# A nanobody against a Bilophila RelE/ParE family toxin

## The starting interface

The starting design is a nanobody that rests all three of its CDR loops on a type II toxin-antitoxin system RelE/ParE family toxin from Bilophila.

Target sequence: MSADQYYKVNWLRLALRDMREIATYIAQDSPKAGKAVVERIWQEGQRLCSLADRGRPGRVPGTRELVLDGLPYFLAYRVKGRTVQILRVIHTSRQWPLQ

Starting nanobody: QVQLQESGGGLVQAGGSLRLSCAGSGRTSGIFNRAWFRQAPGKEREFVSSIVKDDGSTVYRDSVKGRFTIARDNAANAVYLQMNSLKPEDTAVYYCAAFDLYELRFYWGQGTQVTVSS

Modelled complex:
Amino acid sequence: MSADQYYKVNWLRLALRDMREIATYIAQDSPKAGKAVVERIWQEGQRLCSLADRGRPGRVPGTRELVLDGLPYFLAYRVKGRTVQILRVIHTSRQWPLQ
Amino acid sequence: QVQLQESGGGLVQAGGSLRLSCAGSGRTSGIFNRAWFRQAPGKEREFVSSIVKDDGSTVYRDSVKGRFTIARDNAANAVYLQMNSLKPEDTAVYYCAAFDLYELRFYWGQGTQVTVSS
Repeated sequence: MSADQYYKVNWLRLALRDMREIATYIAQDSPKAGKAVVERIWQEGQRLCSLADRGRPGRVPGTRELVLDGLPYFLAYRVKGRTVQILRVIHTSRQWPLQ
Repeated sequence: QVQLQESGGGLVQAGGSLRLSCAGSGRTSGIFNRAWFRQAPGKEREFVSSIVKDDGSTVYRDSVKGRFTIARDNAANAVYLQMNSLKPEDTAVYYCAAFDLYELRFYWGQGTQVTVSS
């Protein structure tokens, strides 16, 4: 990808809700850890602007998945034109997709 | 909460065409895409095609590209699969599916049999 043709990264409302829920859950034990995890997830998702094909083809057709190194989460996303749409932030222990 | 019903399957000679329909009912909010899968006897269920509900973006299995066309009608809560230039290897039970972003799961129809004779 050329440097002037990076993807725009768009976090869908459901993905932002996932981030808030993760932060709230972790903050019950450690507010600092909750903030740090969410900041790290945000940073990893933003990196897709230059590495949109870094994730693997997703288990749901039409999606991709980016496993977040060192965190028990992955991003479910899709690429449409020059936009990366982050659909959900999912814990790696969760059965996905169900059935 | 989400119900899917296929129709349009049948017996057809190789080179022929069929059009499958999938009527949906129940909740439509949160549904990311609609899809067709198929399963031949003794084989695993395999992806055929999908269409994103909100913008109509499509994906096709390589072996059906150029022969099959998925289409949607959001007002009717329906999806269709036009299958042209059918081959005996397309013989399978075809399932309609919908992926739900809220519950992170597929909803499935009952399936419709497609049989392609040589």

Residues are numbered sequentially along each chain, not by an antibody scheme. All structures are predicted, and each effect comes from a computed assessment of the interface rather than a measurement.

In CDR1, Phe32 lies against the target's Thr63, Arg78 and Leu87. CDR2 faces the target's basic strand residues Arg78 and Lys80. CDR3 reaches from the target's helical Leu14, across Arg88, to its C-terminal tail around Trp96, Pro97 and Leu98.

## CDR2 and the contacts with the target's tail

Trial 1 combines V52W in CDR2 with R105F in CDR3, and predicted affinity decreases. Trp52 adds the target's Thr63 to valine's contact with Arg78, while Phe105 lies against the target's Leu98 as arginine did. Binder Phe32 loses Thr63 and binder Asn33 loses its hydrogen bond to the target's Pro61 backbone. Despite gains elsewhere, the large indole may crowd its neighbours.

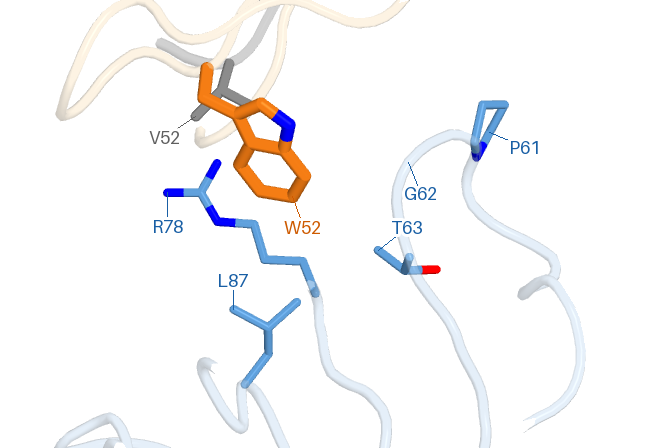
V52W near target Pro61, Thr63 and Arg78, with the old side chain gray, the new one orange and target residues blue. Each close-up shows one of several predicted models, with close polar atoms joined by dashes; the text goes by what most predictions agree on, which may be fewer bonds.

In trial 2, V52T and D55Y bring a large decrease in predicted affinity. The variant has no reliably modelled placement. Binder Asp55 had formed salt bridges with the target's Arg78 and Lys80, so losing its charge is a plausible cause, though threonine also makes position 52 more polar.

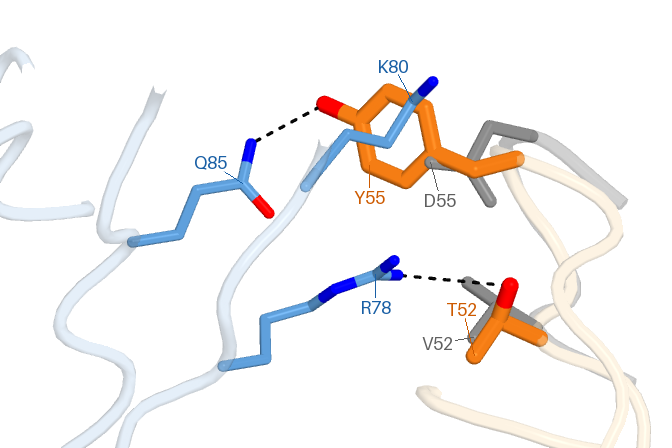
D55Y and V52T beside target Arg78, Lys80 and Gln85.

Trial 3 makes the single CDR3 substitution F106Y, which increases predicted affinity. Tyrosine keeps the packing on the target's Pro97 and the backbone hydrogen bond with Leu98, but gives up Val60, which binder Phe32 now touches. Binder Asp54 gains a salt bridge to the target's Arg78 as Asp55 loses one to Lys80. The hydroxyl has no evident partner, so the benefit may be indirect. F106Y is carried forward.

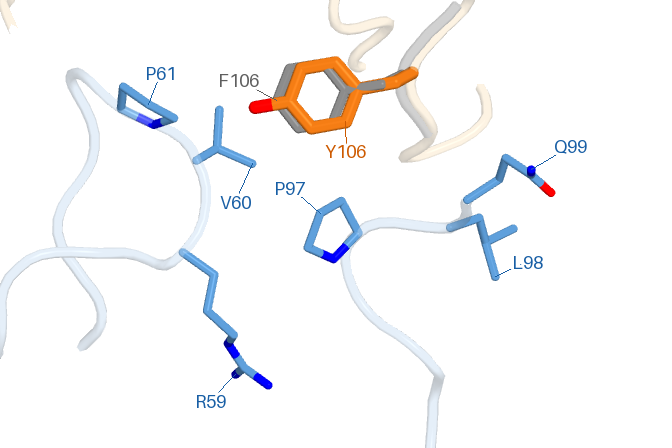
F106Y among target Val60, Pro61, Pro97 and Leu98.

With V52I and L104A in trial 4, predicted affinity increases again. Binder Val52 had come to only graze the target's Arg78, and the longer isoleucine packs against it. Ala104 retains the target's Trp96 and the backbone bond with Leu98 but no longer reaches Arg88, Ile90 or Arg94. Better packing at 52 may outweigh that loss, although the effects cannot be separated. Both substitutions are kept.

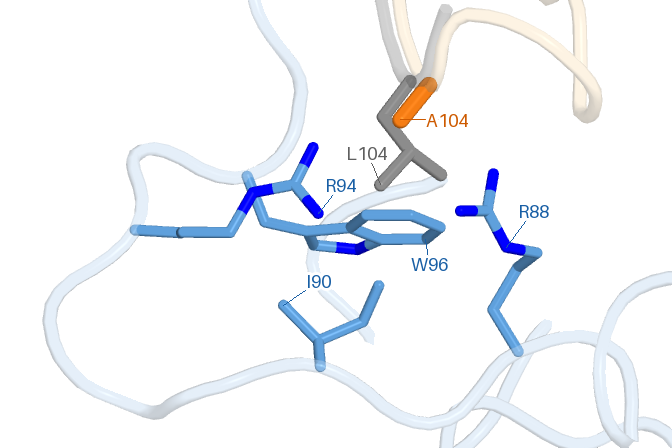
L104A facing target Arg88, Ile90, Arg94 and Trp96.

Trial 5 introduces F99Y and A104S in CDR3, and predicted affinity decreases sharply against the best design so far. No dependable complex emerges. Binder Phe99 had nestled among the target's Val60, Trp96 and Pro97, with Ala104 also against Trp96. Both substitutions bring hydroxyls to this nonpolar patch, where shedding water is probably costly.

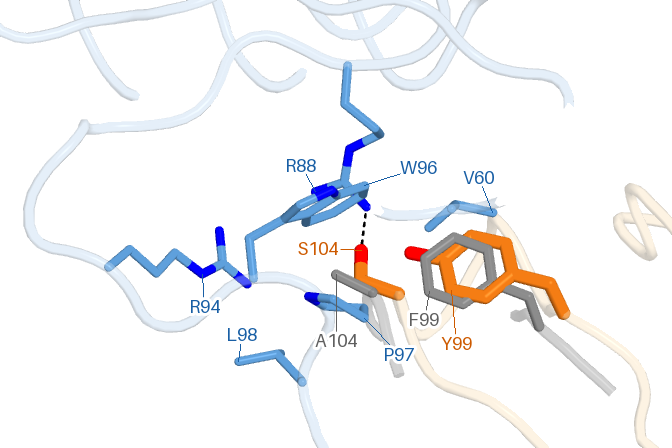
A104S and F99Y near target Val60, Trp96 and Pro97.

## The CDR3 aromatics and the basic strand

Y102W and Y106G, paired in trial 6, decrease predicted affinity greatly. Trp102 touches the target's Leu14 and Arg17 but lacks tyrosine's backbone hydrogen bond to Arg88. Gly106 bonds to the target's Leu98 through its backbone, yet has no ring to lay on Pro97. Binder Phe99 also leaves the target's Trp96, suggesting that CDR3 sits differently.

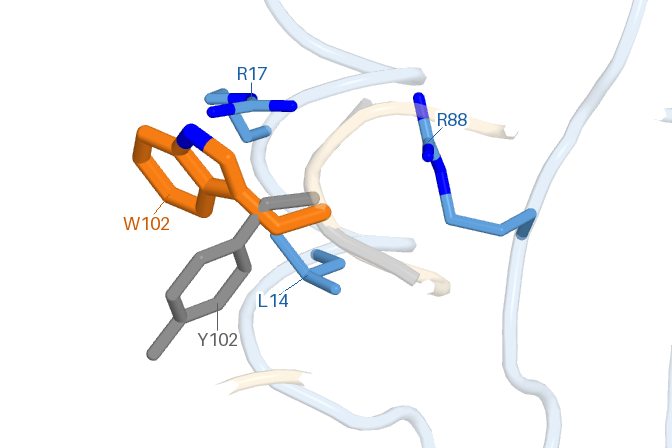
Y102W beside target Leu14, Arg17 and Arg88.

Trial 7 pairs Y102W with D54S in CDR2, and the decrease in predicted affinity is again large. Here Trp102 preserves tyrosine's contacts with the target's Leu14 and Arg88. Ser54, however, only brushes the target's Arg78, where aspartate had bridged both Arg78 and Lys80. The lost charge is the more visible explanation, but tryptophan may share the cost.

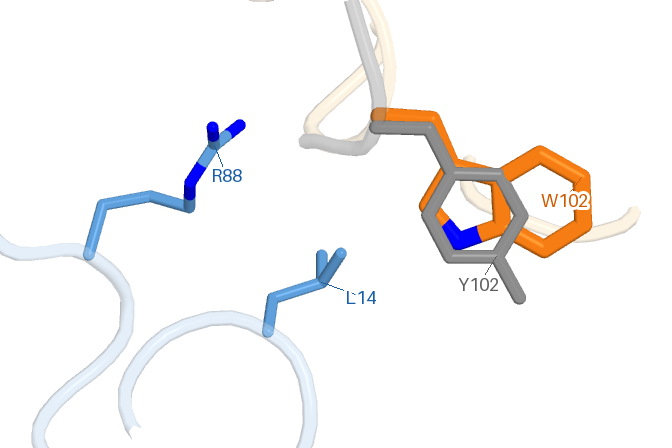
Y102W with target Leu14 and Arg88.

In trial 8, F32E and L101S cause a steep decrease in predicted affinity. The binder's position becomes uncertain. Its Phe32 had covered the target's Val60, Thr63, Arg78 and Leu87, and its Leu101 had also packed on Leu87. A carboxylate and a small hydroxyl are probably poor replacements on this mostly nonpolar surface, even with an arginine nearby.

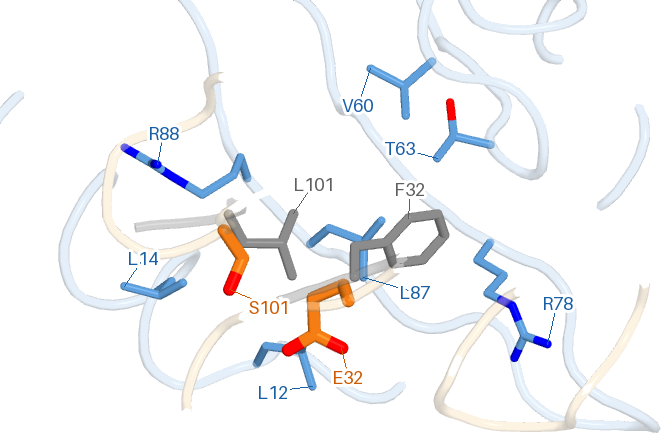
F32E and L101S, with the variant laid onto the earlier pose, near target Val60, Arg78 and Leu87.

Trial 9 makes D54N and Y106A, and predicted affinity decreases substantially. Asn54 matches aspartate in size but is neutral, and holds no lasting contact with the target. Ala106 makes the backbone bond to the target's Leu98 without packing on Pro97. As with glycine at 106, binder Phe99 trades the target's Trp96 for Pro61, so the ring at 106 may help position its neighbour.

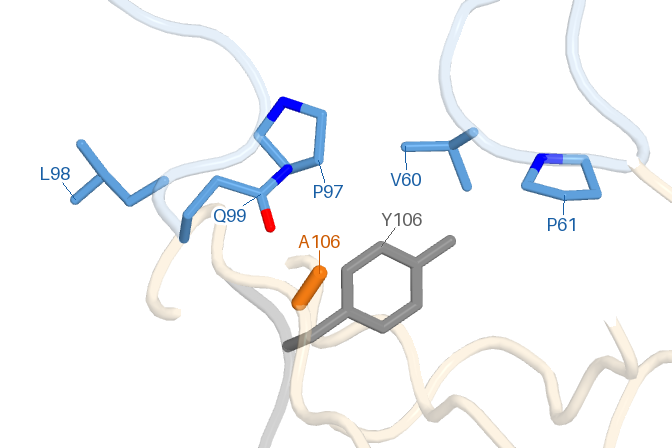
Y106A near target Val60, Pro61, Pro97 and Leu98.

## Position 55 and the length of CDR3

For D55W and F99L in trial 10, the decrease in predicted affinity is large. No binding arrangement is modelled with confidence. Tryptophan cannot replace the salt bridge from binder Asp55 to the target's Arg78, and leucine lacks the flat face that Phe99 offered the target's Trp96 and Pro97. Either loss could be responsible.

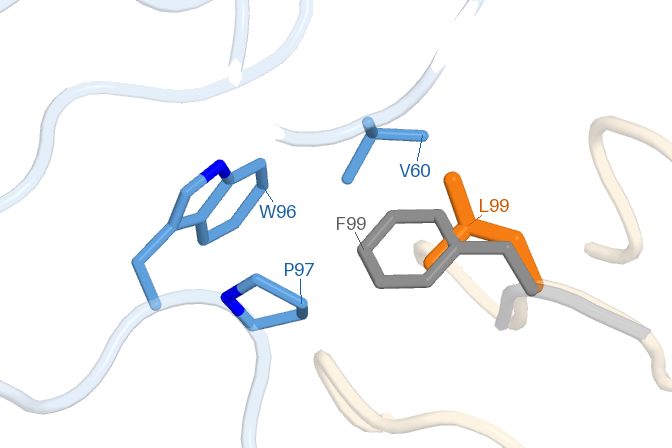
F99L, with the variant laid onto the earlier pose, among target Val60, Trp96 and Pro97.

R105A, alone in trial 11, leaves predicted affinity essentially unchanged. Alanine touches the target's Leu98 just as arginine does, suggesting that the long, charged end of the side chain contributes little. Arg105 stays in the binder.

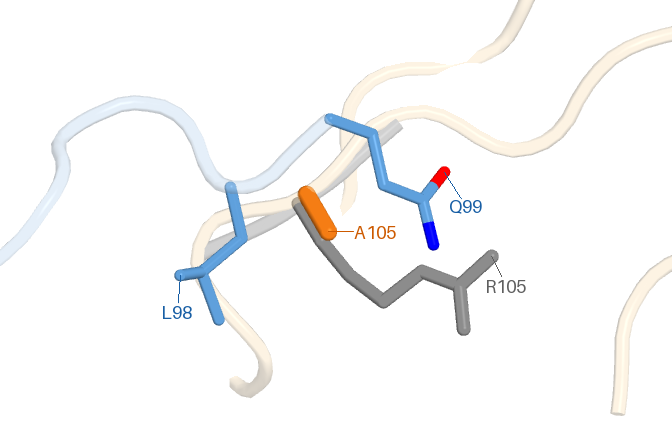
R105A next to target Leu98 and Gln99.

Trial 12 isolates D55S, and predicted affinity decreases by a wide margin. Serine scarcely reaches the target's Arg78, losing both that salt bridge and the packing on Lys80. Binder Ile52 and Ser57 also let go of Arg78. The aspartate thus appears to hold CDR2 against the basic strand, consistent with the tyrosine and tryptophan variants.

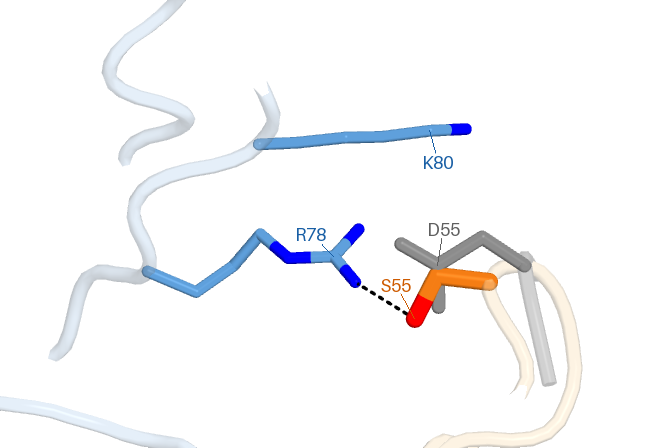
D55S opposite target Arg78 and Lys80.

In trial 13, L101Q and Y106S decrease predicted affinity heavily. The modelling settles on no trustworthy placement. Glutamine brings a polar amide to where binder Leu101 met the target's Leu87, and serine removes the ring from the target's Pro97. Weakening two nonpolar contacts at once is a likely explanation.

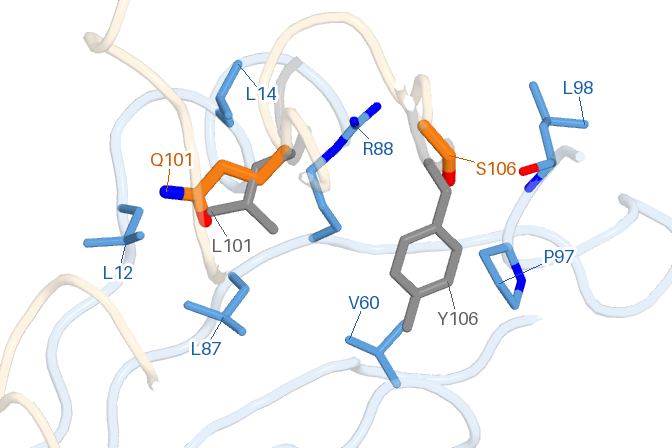
Y106S and L101Q, with the variant laid onto the earlier pose, near target Leu87, Arg88, Pro97 and Leu98.

## CDR1 and the central nonpolar surface

Trial 14 combines G30D in CDR1 with A104L, and predicted affinity increases. Binder Gly30 had no stable contact, whereas aspartate forms a salt bridge with the target's helical Arg13. The restored Leu104 again reaches the target's Arg88, Ile90 and Arg94 as well as Trp96. Binder Tyr102 also gains a hydrogen bond to the target's Arg17. Either substitution could drive the increase, and both are carried forward.

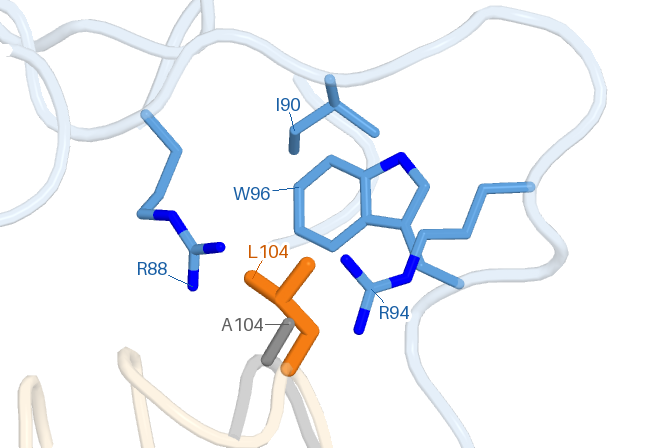
A104L against target Arg88, Ile90, Arg94 and Trp96.

Under F32Y and S57Y in trial 15, predicted affinity decreases. Tyr32 gains a hydrogen bond to the target's Arg78 but loses Val60, while Tyr57 gives up serine's hydrogen bond to Arg78. Binder Asp54 loses both salt bridges, though Asp55 regains one to the target's Lys80. The new bond apparently does not repay the disturbance around it.

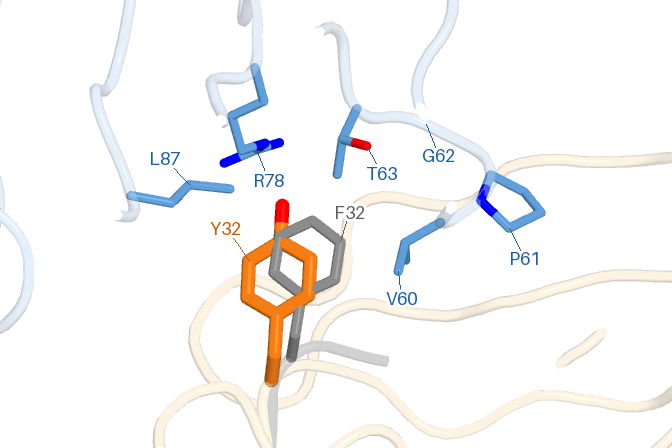
F32Y among target Val60, Thr63, Arg78 and Leu87.

Trial 16 makes F32S and F99I, giving a large decrease in predicted affinity. The nanobody adopts a different pose, with Ser32 just grazing the target's Glu39 and Ile99 against its Trp42. Both phenylalanines had packed on the target's Val60, and their departure together suggests that one or both anchor the original site.

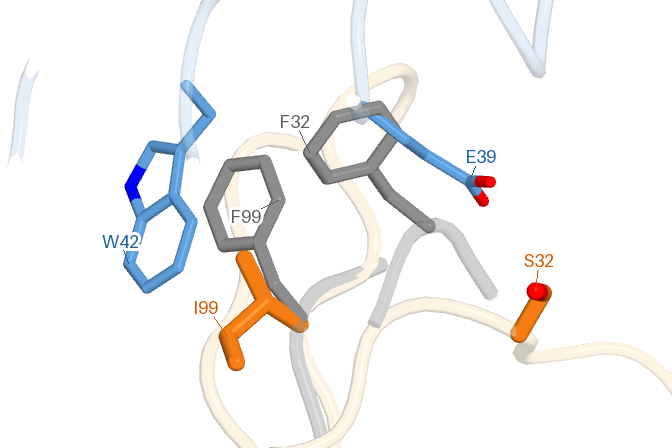
F32S and F99I, with the old binder laid onto the new pose, near target Glu39 and Trp42.

With S57Y and L101W in trial 17, predicted affinity decreases greatly. Trp101 keeps the target's Leu87 and Arg88 and adds Val60, Ala76 and Trp96, but leaves Leu14. The pose shifts, binder Tyr102 loses its bond to the target's Arg17, and Tyr57 again makes no hydrogen bond to Arg78. The extra bulk may displace the binder despite touching more residues.

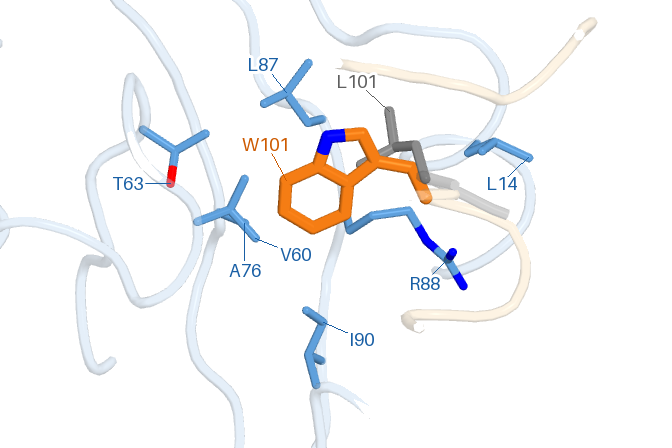
L101W near target Leu14, Val60, Ala76, Leu87 and Arg88.

## The complete interface

The best design overall comes from trial 14 and differs from the start by G30D, V52I and F106Y. Its predicted affinity is far higher, and its interface is modelled with confidence.

Final nanobody: QVQLQESGGGLVQAGGSLRLSCAGSGRTSDIFNRAWFRQAPGKEREFVSSIIKDDGSTVYRDSVKGRFTIARDNAANAVYLQMNSLKPEDTAVYYCAAFDLYELRYYWGQGTQVTVSS

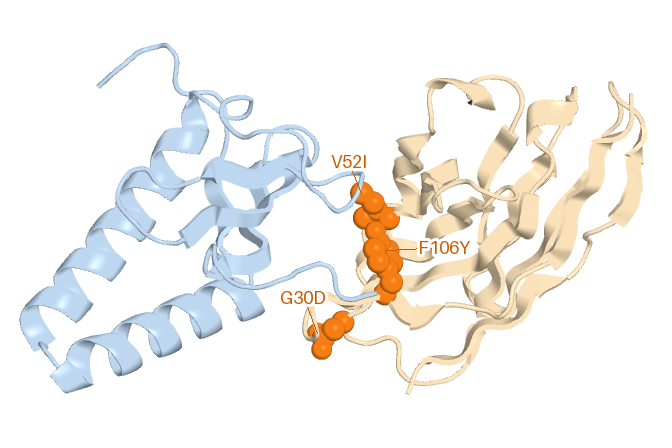
The final complex, with the target pale blue, the binder pale orange and side chains that differ from the start as orange spheres.

The predictions favor a nonpolar centre bordered by acidic side chains. The centre uses binder Phe32 and Phe99 around the target's Val60, Leu101 on its Leu87, and an aromatic at 106, preferably tyrosine, on its Pro97. Binder Tyr102 meets the target's helix, and backbone hydrogen bonds fasten CDR3 to the target's Arg88 and Leu98. At the border, binder Asp55 has the clearest support, joined by Asp54, Ser57 and Ile52 around the target's Arg78 and by Asp30 opposite its Arg13.

Binder position 105 tolerates alanine, and both leucine and alanine at 104 appear in improved designs. The predictions disfavor neutralizing the CDR2 aspartates, shrinking the central side chains or making them polar, and placing larger rings at 52, 57, 101 or 102, though most of this evidence comes from paired substitutions.